Nanobody design against a multiubiquitin domain-containing protein

Target, a multiubiquitin domain-containing protein from Pseudomonadota: MMSEHAKHQTRIHIDQKAYESPNPTTGADFYDLAHLHGNHVLYREVSGDHEDELVRIDAAEIHLKEDEHFYTGKPPEWYHVVTINTDDFVVDHESMTFAEIVNLAFPQPPTGLDPKFTISFEHAESKPHHGDLPENGAITIKKNGTIIDVAHSNRS

Starting nanobody, numbered sequentially along the chain: QVQLVETGGGLVQPGGSLRLSCAASGFTFSSSNMGWARQVPGKGLEWVSYIYSGGTTYYQDSVKGRFTISRDNAKSTVYLQMNSLKPEDTAVYYCATGQVVGSLGAERISWGQGTQVTVSS

Every structure and every effect on binding described here is computed rather than measured.

1. With the CDR3 swaps L104I and E107F, the nanobody is predicted to bind far less strongly. Binder Leu104 only grazes target His93, whereas binder Glu107 lies against target Val90 and shares a backbone hydrogen bond with it. The mutant cannot be placed reliably on the target. Position 107 has more to lose and is the likelier cause. The starting sequence remains the template, the best design so far, on which the next mutant is built.

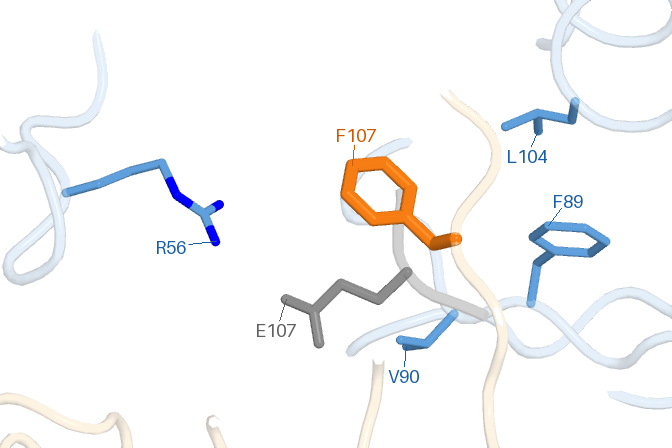
Overlay of E107F, with the old side chain gray, the new one orange, and target Arg56, Phe89, Val90 and Leu104 blue. Throughout, dashed lines are the polar contacts of just the one model drawn; only those that persist from model to model count as bonds in the text.

2. With Y58I and Y59G introduced in CDR2, predicted affinity holds about steady. Binder Tyr58 rests on target Val41 and Pro75, and the smaller isoleucine keeps only Pro75. Glycine at 59 gives up a faint touch on target Asn39. Binder Tyr50 also leaves target Trp78, and binder Asp61 nears the like charge of target Glu77. Neither replaced tyrosine seems essential here, but the swaps are not kept.

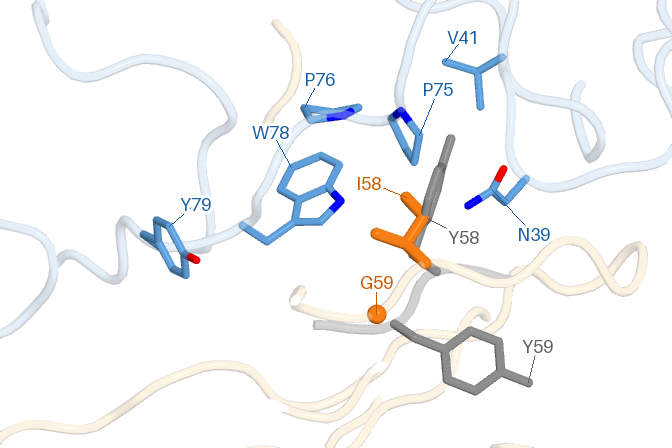
Y58I and Y59G beside target Asn39, Val41, Pro75 and Trp78.

3. Against the template, the combination of S32A, Y58I and E107I likely loses heavily on binding. Binder Ser32 in CDR1 has no lasting target contact, and the mutant yields no dependable complex. Since Y58I is tolerated in mutant 2, suspicion falls on replacing binder Glu107, whose backbone pairs with target Val90. The template stays.

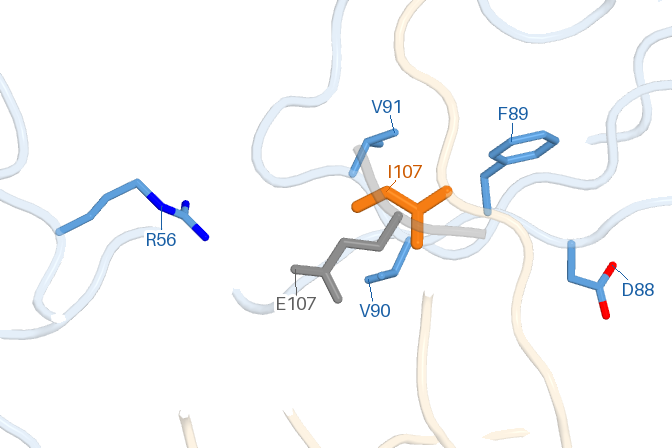
Overlay of E107I near target Arg56, Phe89 and Val90.

4. According to the model, S53I with T56D likely enhances binding. In CDR2, Ser53 only brushes target Asp58, while the new isoleucine settles against target Ile57. Binder position 56, which lies on Ile57 as threonine, meets target Asn39 as aspartate. Matching a hydrocarbon side chain with isoleucine and a polar one with asparagine may suit this patch, though the two contributions cannot be separated. This mutant becomes the template.

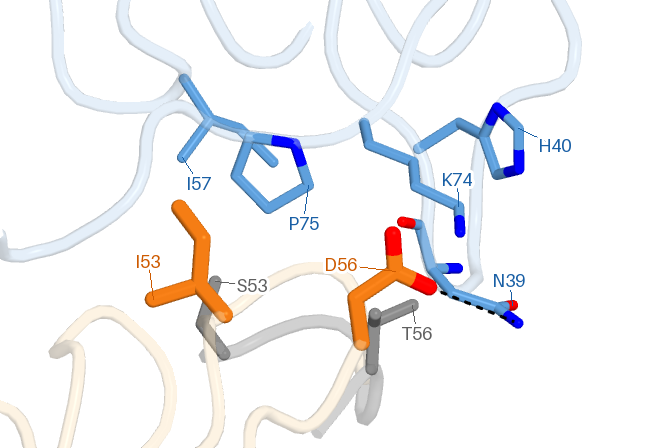
Overlay of S53I and T56D near target Asn39, His40 and Ile57.

5. The mutant carrying E107D and I109R is predicted to be a far weaker binder than the template. Binder Glu107 now forms a salt bridge with target Arg56. Binder Ile109 nestles among target Trp78, Asp88, Phe89 and Val90, pairing its backbone with Asp88. No trustworthy pose emerges after the swaps. Aspartate keeps the charge but shortens the reach, and arginine brings charge to a largely nonpolar site, so either could be responsible. Both are dropped.

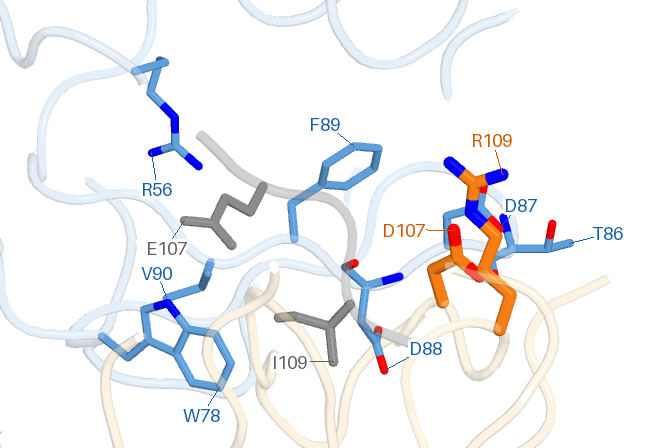
Overlay of E107D and I109R near target Arg56, Trp78, Asp88 and Val90.

6. With S103W and I109P, modelled binding suffers severely. Binder Ser103 makes only slight contact with target Asn103, and where the tryptophan would sit is uncertain because the mutant has no settled pose. Proline lacks an amide hydrogen, so at binder position 109 it could break the backbone pairing with the target strand at Asp88. The template is unchanged.

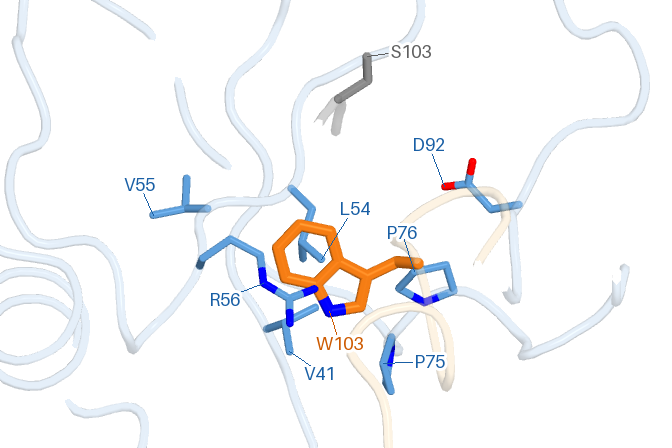
Overlay of S103W near target Leu54, Arg56 and Asp92.

7. If the template takes N33Y and Y58K, it is expected to bind less strongly. In CDR1, Asn33 skims target Trp78, while tyrosine lies against both Trp78 and target Asn39 and makes hydrogen bonds with each. Binder Lys58 turns a marginal contact with target Glu77 into a salt bridge. However, the nanobody shifts, and its framework Trp47 loses target Trp78 and Val81. That hydrophobic packing may be worth more than the added polar bonds. Neither swap is kept.

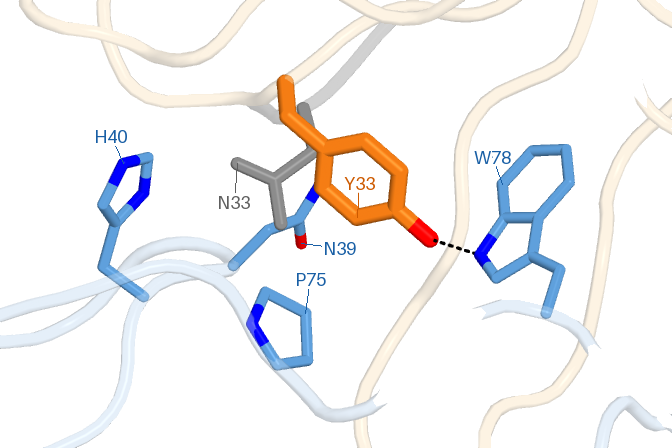
Overlay of N33Y near target Asn39, His40, Pro75 and Trp78.

8. With G98T and L104I introduced, predicted affinity rises. Binder Gly98, having no side chain, scarcely reaches target Trp78, whereas threonine fits against both Trp78 and target Val90, plausibly filling a gap. Binder Ile104 stays peripheral, brushing target His93 and Glu100, and binder Ile109 exchanges target Trp78 for Val81. The contacts point toward Thr98, although it is not tested alone. Both swaps enter the template, and the tolerance of L104I adds to the case against E107F in mutant 1.

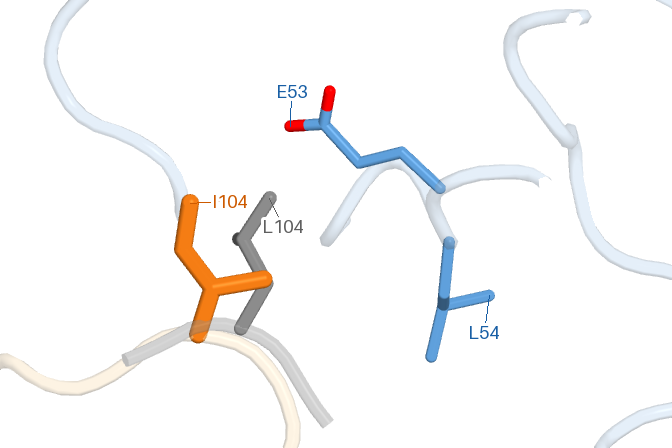
L104I beside target Glu53 and Leu54.

9. Against the new template, the mutant with G105Y, E107W and R108Y likely loses by a wide margin. Binder Gly105 and Glu107 pair through their backbones with target Asp92 and Val90, and binder Arg108 lies over target Asp87 and Phe89. The model finds no convincing placement for the mutant. Three aromatic rings may crowd this closely fitted stretch, and tryptophan cannot keep the salt bridge to target Arg56. The swaps are discarded.

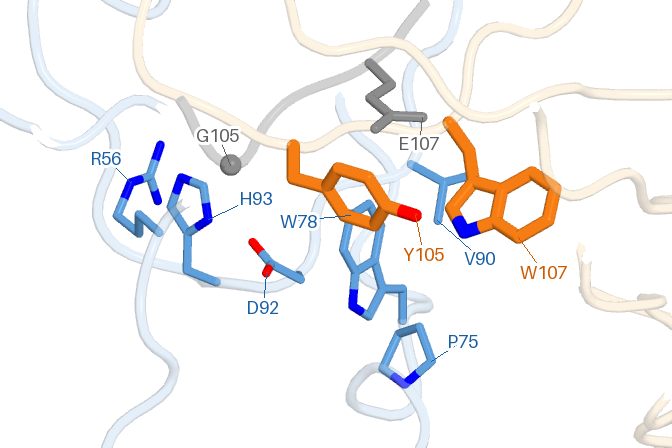
G105Y and E107W beside target Arg56, Val90 and Asp92.

10. From what the model says, G55D with I109Y likely diminishes binding greatly. Binder Gly55 has no regular partner, while binder Ile109 fits among target Val81, Asp88, Phe89 and Val90. The mutant's pose is unresolved. Tyrosine may be too bulky for that site, although losing a flexible glycine could also strain CDR2. The template stands.

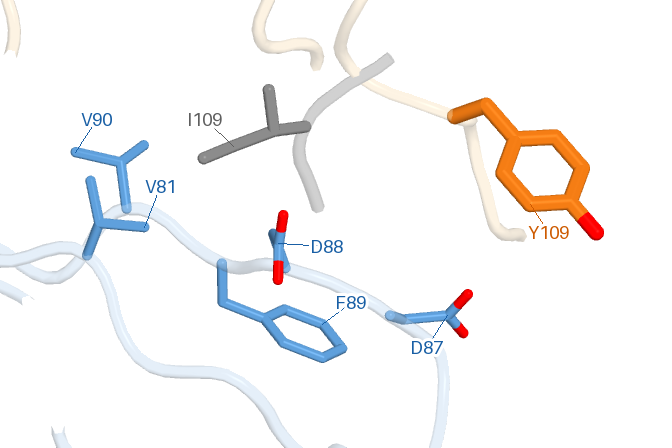
Overlay of I109Y near target Val81, Asp88, Phe89 and Val90.

11. The Y50M, A106W and I109Y mutant is computed to be a much weaker binder than the template. Binder Tyr50 leans on target Glu77 and Trp78 and hydrogen bonds to the Trp78 backbone, while the small binder Ala106 sits against target Leu104. With no reliable complex, the new contacts are unknown. I109Y is shared with mutant 10, but removing the ring at 50 or adding bulk at 106 could also hurt. None is retained.

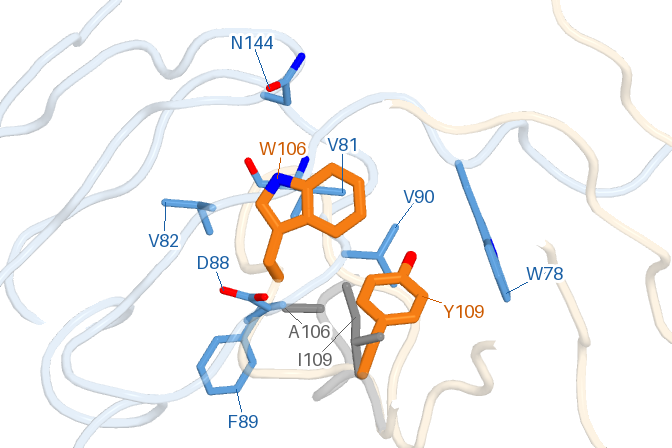
Overlay of A106W and I109Y near target Trp78, Val81, Phe89 and Val90.

12. With D56V, R108Y and I109M, predicted binding suffers badly. In the template, Asp56 touches target Asn39 and Pro75, and Arg108 and Ile109 cover the target strand from Asp87 to Val90. The mutant does not dock with any certainty. It removes a positive charge beside target Asp87 and replaces a branched side chain with a more flexible one, either of which might loosen CDR3. The template stays.

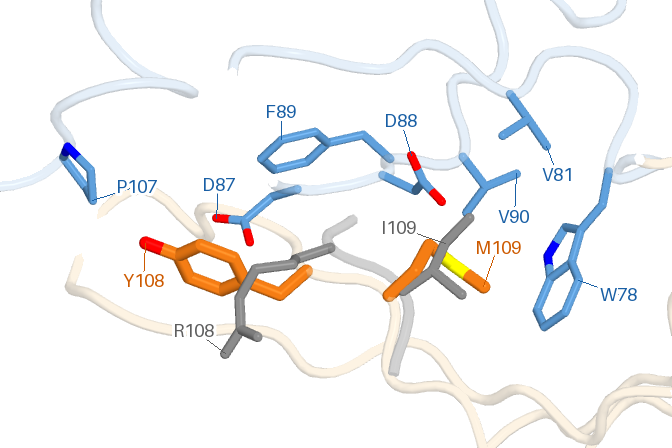
Overlay of R108Y and I109M near target Val81, Asp87, Asp88 and Phe89.

13. Given I53W, G54D and I109M, the nanobody is expected to bind far less strongly. Binder Met109 keeps the contacts of isoleucine, so its local contacts do not explain the loss. The pose shifts, and CDR2 rearranges. Its Trp53 meets target His40 where isoleucine grazes target Ile57, and its Asp54 loses the backbone hydrogen bond that glycine makes with target Asn39. Binder Tyr52 also loses its bond to the target Pro76 backbone, while binder Asp56 gains a salt bridge with target Lys74. Glycine may permit a turn that aspartate disfavors. The mutant is set aside.

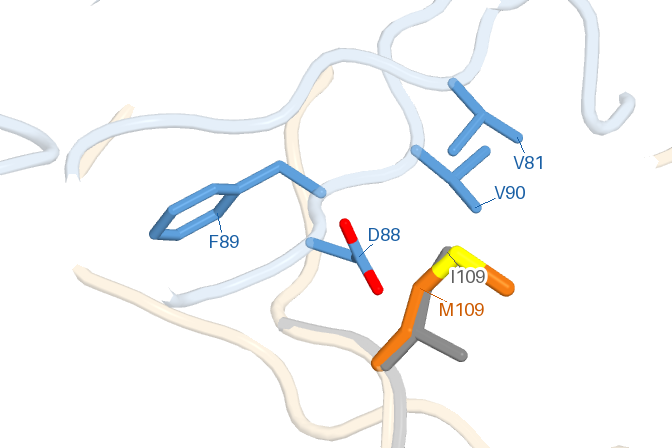
Overlay of I109M near target Val81, Asp88, Phe89 and Val90.

14. With A106G and E107R introduced, computed affinity falls sharply. Without its methyl group, binder residue 106 only skims target Leu104 and Val90. Binder Arg107 keeps the backbone bond with Val90 but cannot form a salt bridge with the positive target Arg56. The nanobody shifts, gaining contacts with target Asn39 and Asn103 while binder Gly105 loses its backbone bond to target Asp92. Both lost packing and charge reversal could contribute, and neither swap is kept.

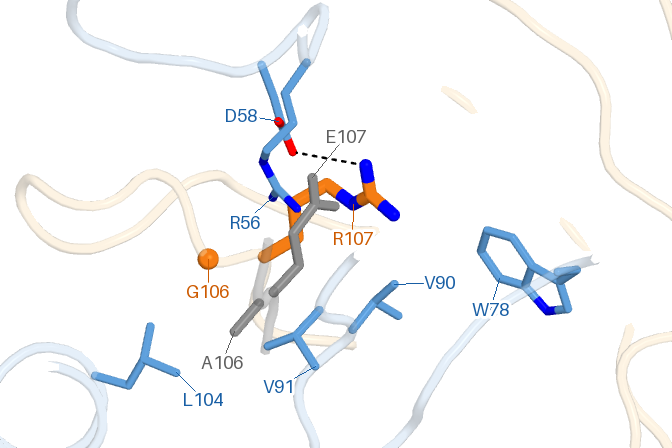
A106G and E107R beside target Arg56, Val90 and Leu104.

15. Against the template, Y52S with E107F likely loses heavily on binding. Binder Tyr52 spans target Pro75, Pro76 and Trp78 and bonds to the Pro76 backbone, whereas serine meets target His35 in a different pose. Binder Phe107 retains the backbone bond with target Val90 but trades the Arg56 salt bridge for packing against target Tyr31, His40, Val41, Ile57 and Val90. These contacts apparently cannot make up for the original arrangement. The template is unchanged.

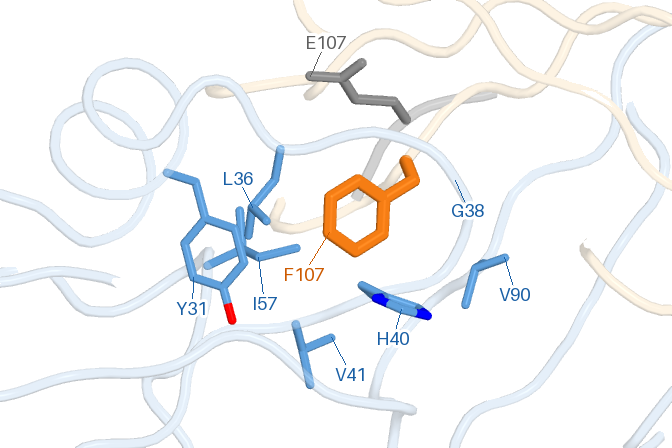
Overlay of E107F near target Tyr31, His40, Val41, Ile57 and Val90.

16. According to the model, T57S, Y59K and V101T together likely enhance binding. Binder positions 57 and 59 have no lasting target contact before or after. Binder Thr101 keeps valine's contact with target Phe89 and adds target Leu104, while binder Tyr52 gains target Asn39. Small adjustments of both loops may improve the fit, but no single swap can be credited. All three are carried forward.

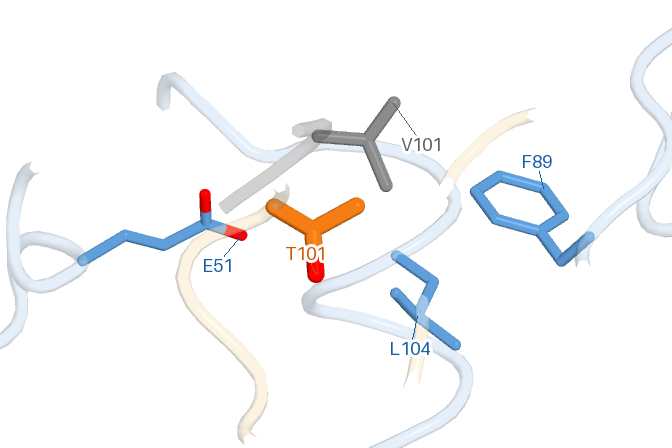
Overlay of V101T near target Glu51, Phe89 and Leu104.

The best design is mutant 16, which carries S53I, T56D, T57S, Y59K, G98T, V101T and L104I. Its interface is modelled with confidence, and it is predicted to bind far better than the starting nanobody.

Final sequence: QVQLVETGGGLVQPGGSLRLSCAASGFTFSSSNMGWARQVPGKGLEWVSYIYIGGDSYKQDSVKGRFTISRDNAKSTVYLQMNSLKPEDTAVYYCATTQVTGSIGAERISWGQGTQVTVSS

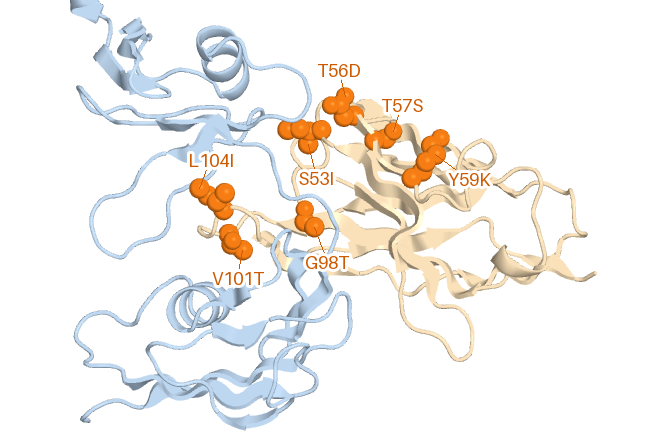
The final complex, with the target pale blue, the binder pale orange and side chains that differ from the start as orange spheres.

The predictions favor a CDR3 that runs along the target strand, with binder Gly105, Glu107 and Ile109 making backbone hydrogen bonds to target Asp92, Val90 and Asp88. They favor keeping small residues at binder positions 105 and 106, glutamate at 107, arginine at 108 beside target Asp87, and branched, nonpolar isoleucine at 109. Every mutant that changes 107 or 109 is predicted to bind far worse, even with aspartate or methionine, though each carries other swaps. The salt bridge to target Arg56 is absent from the starting and final models, so it is unlikely to be the whole reason for glutamate.

Around target Trp78, the predictions favor the binder's aromatic Trp47 and Tyr50 with a compact threonine at 98, and Tyr52 against the neighboring target prolines. The binder's framework adds hydrogen bonds from Leu45 to target Asn144 and from Trp111 to target Asp88. Predicted gains come with modest swaps around this core, including nonpolar 53 with polar 56 and threonines at 98 and 101. The changes to avoid are bulky rings across binder positions 105 to 109 and new contacts that displace the established pose.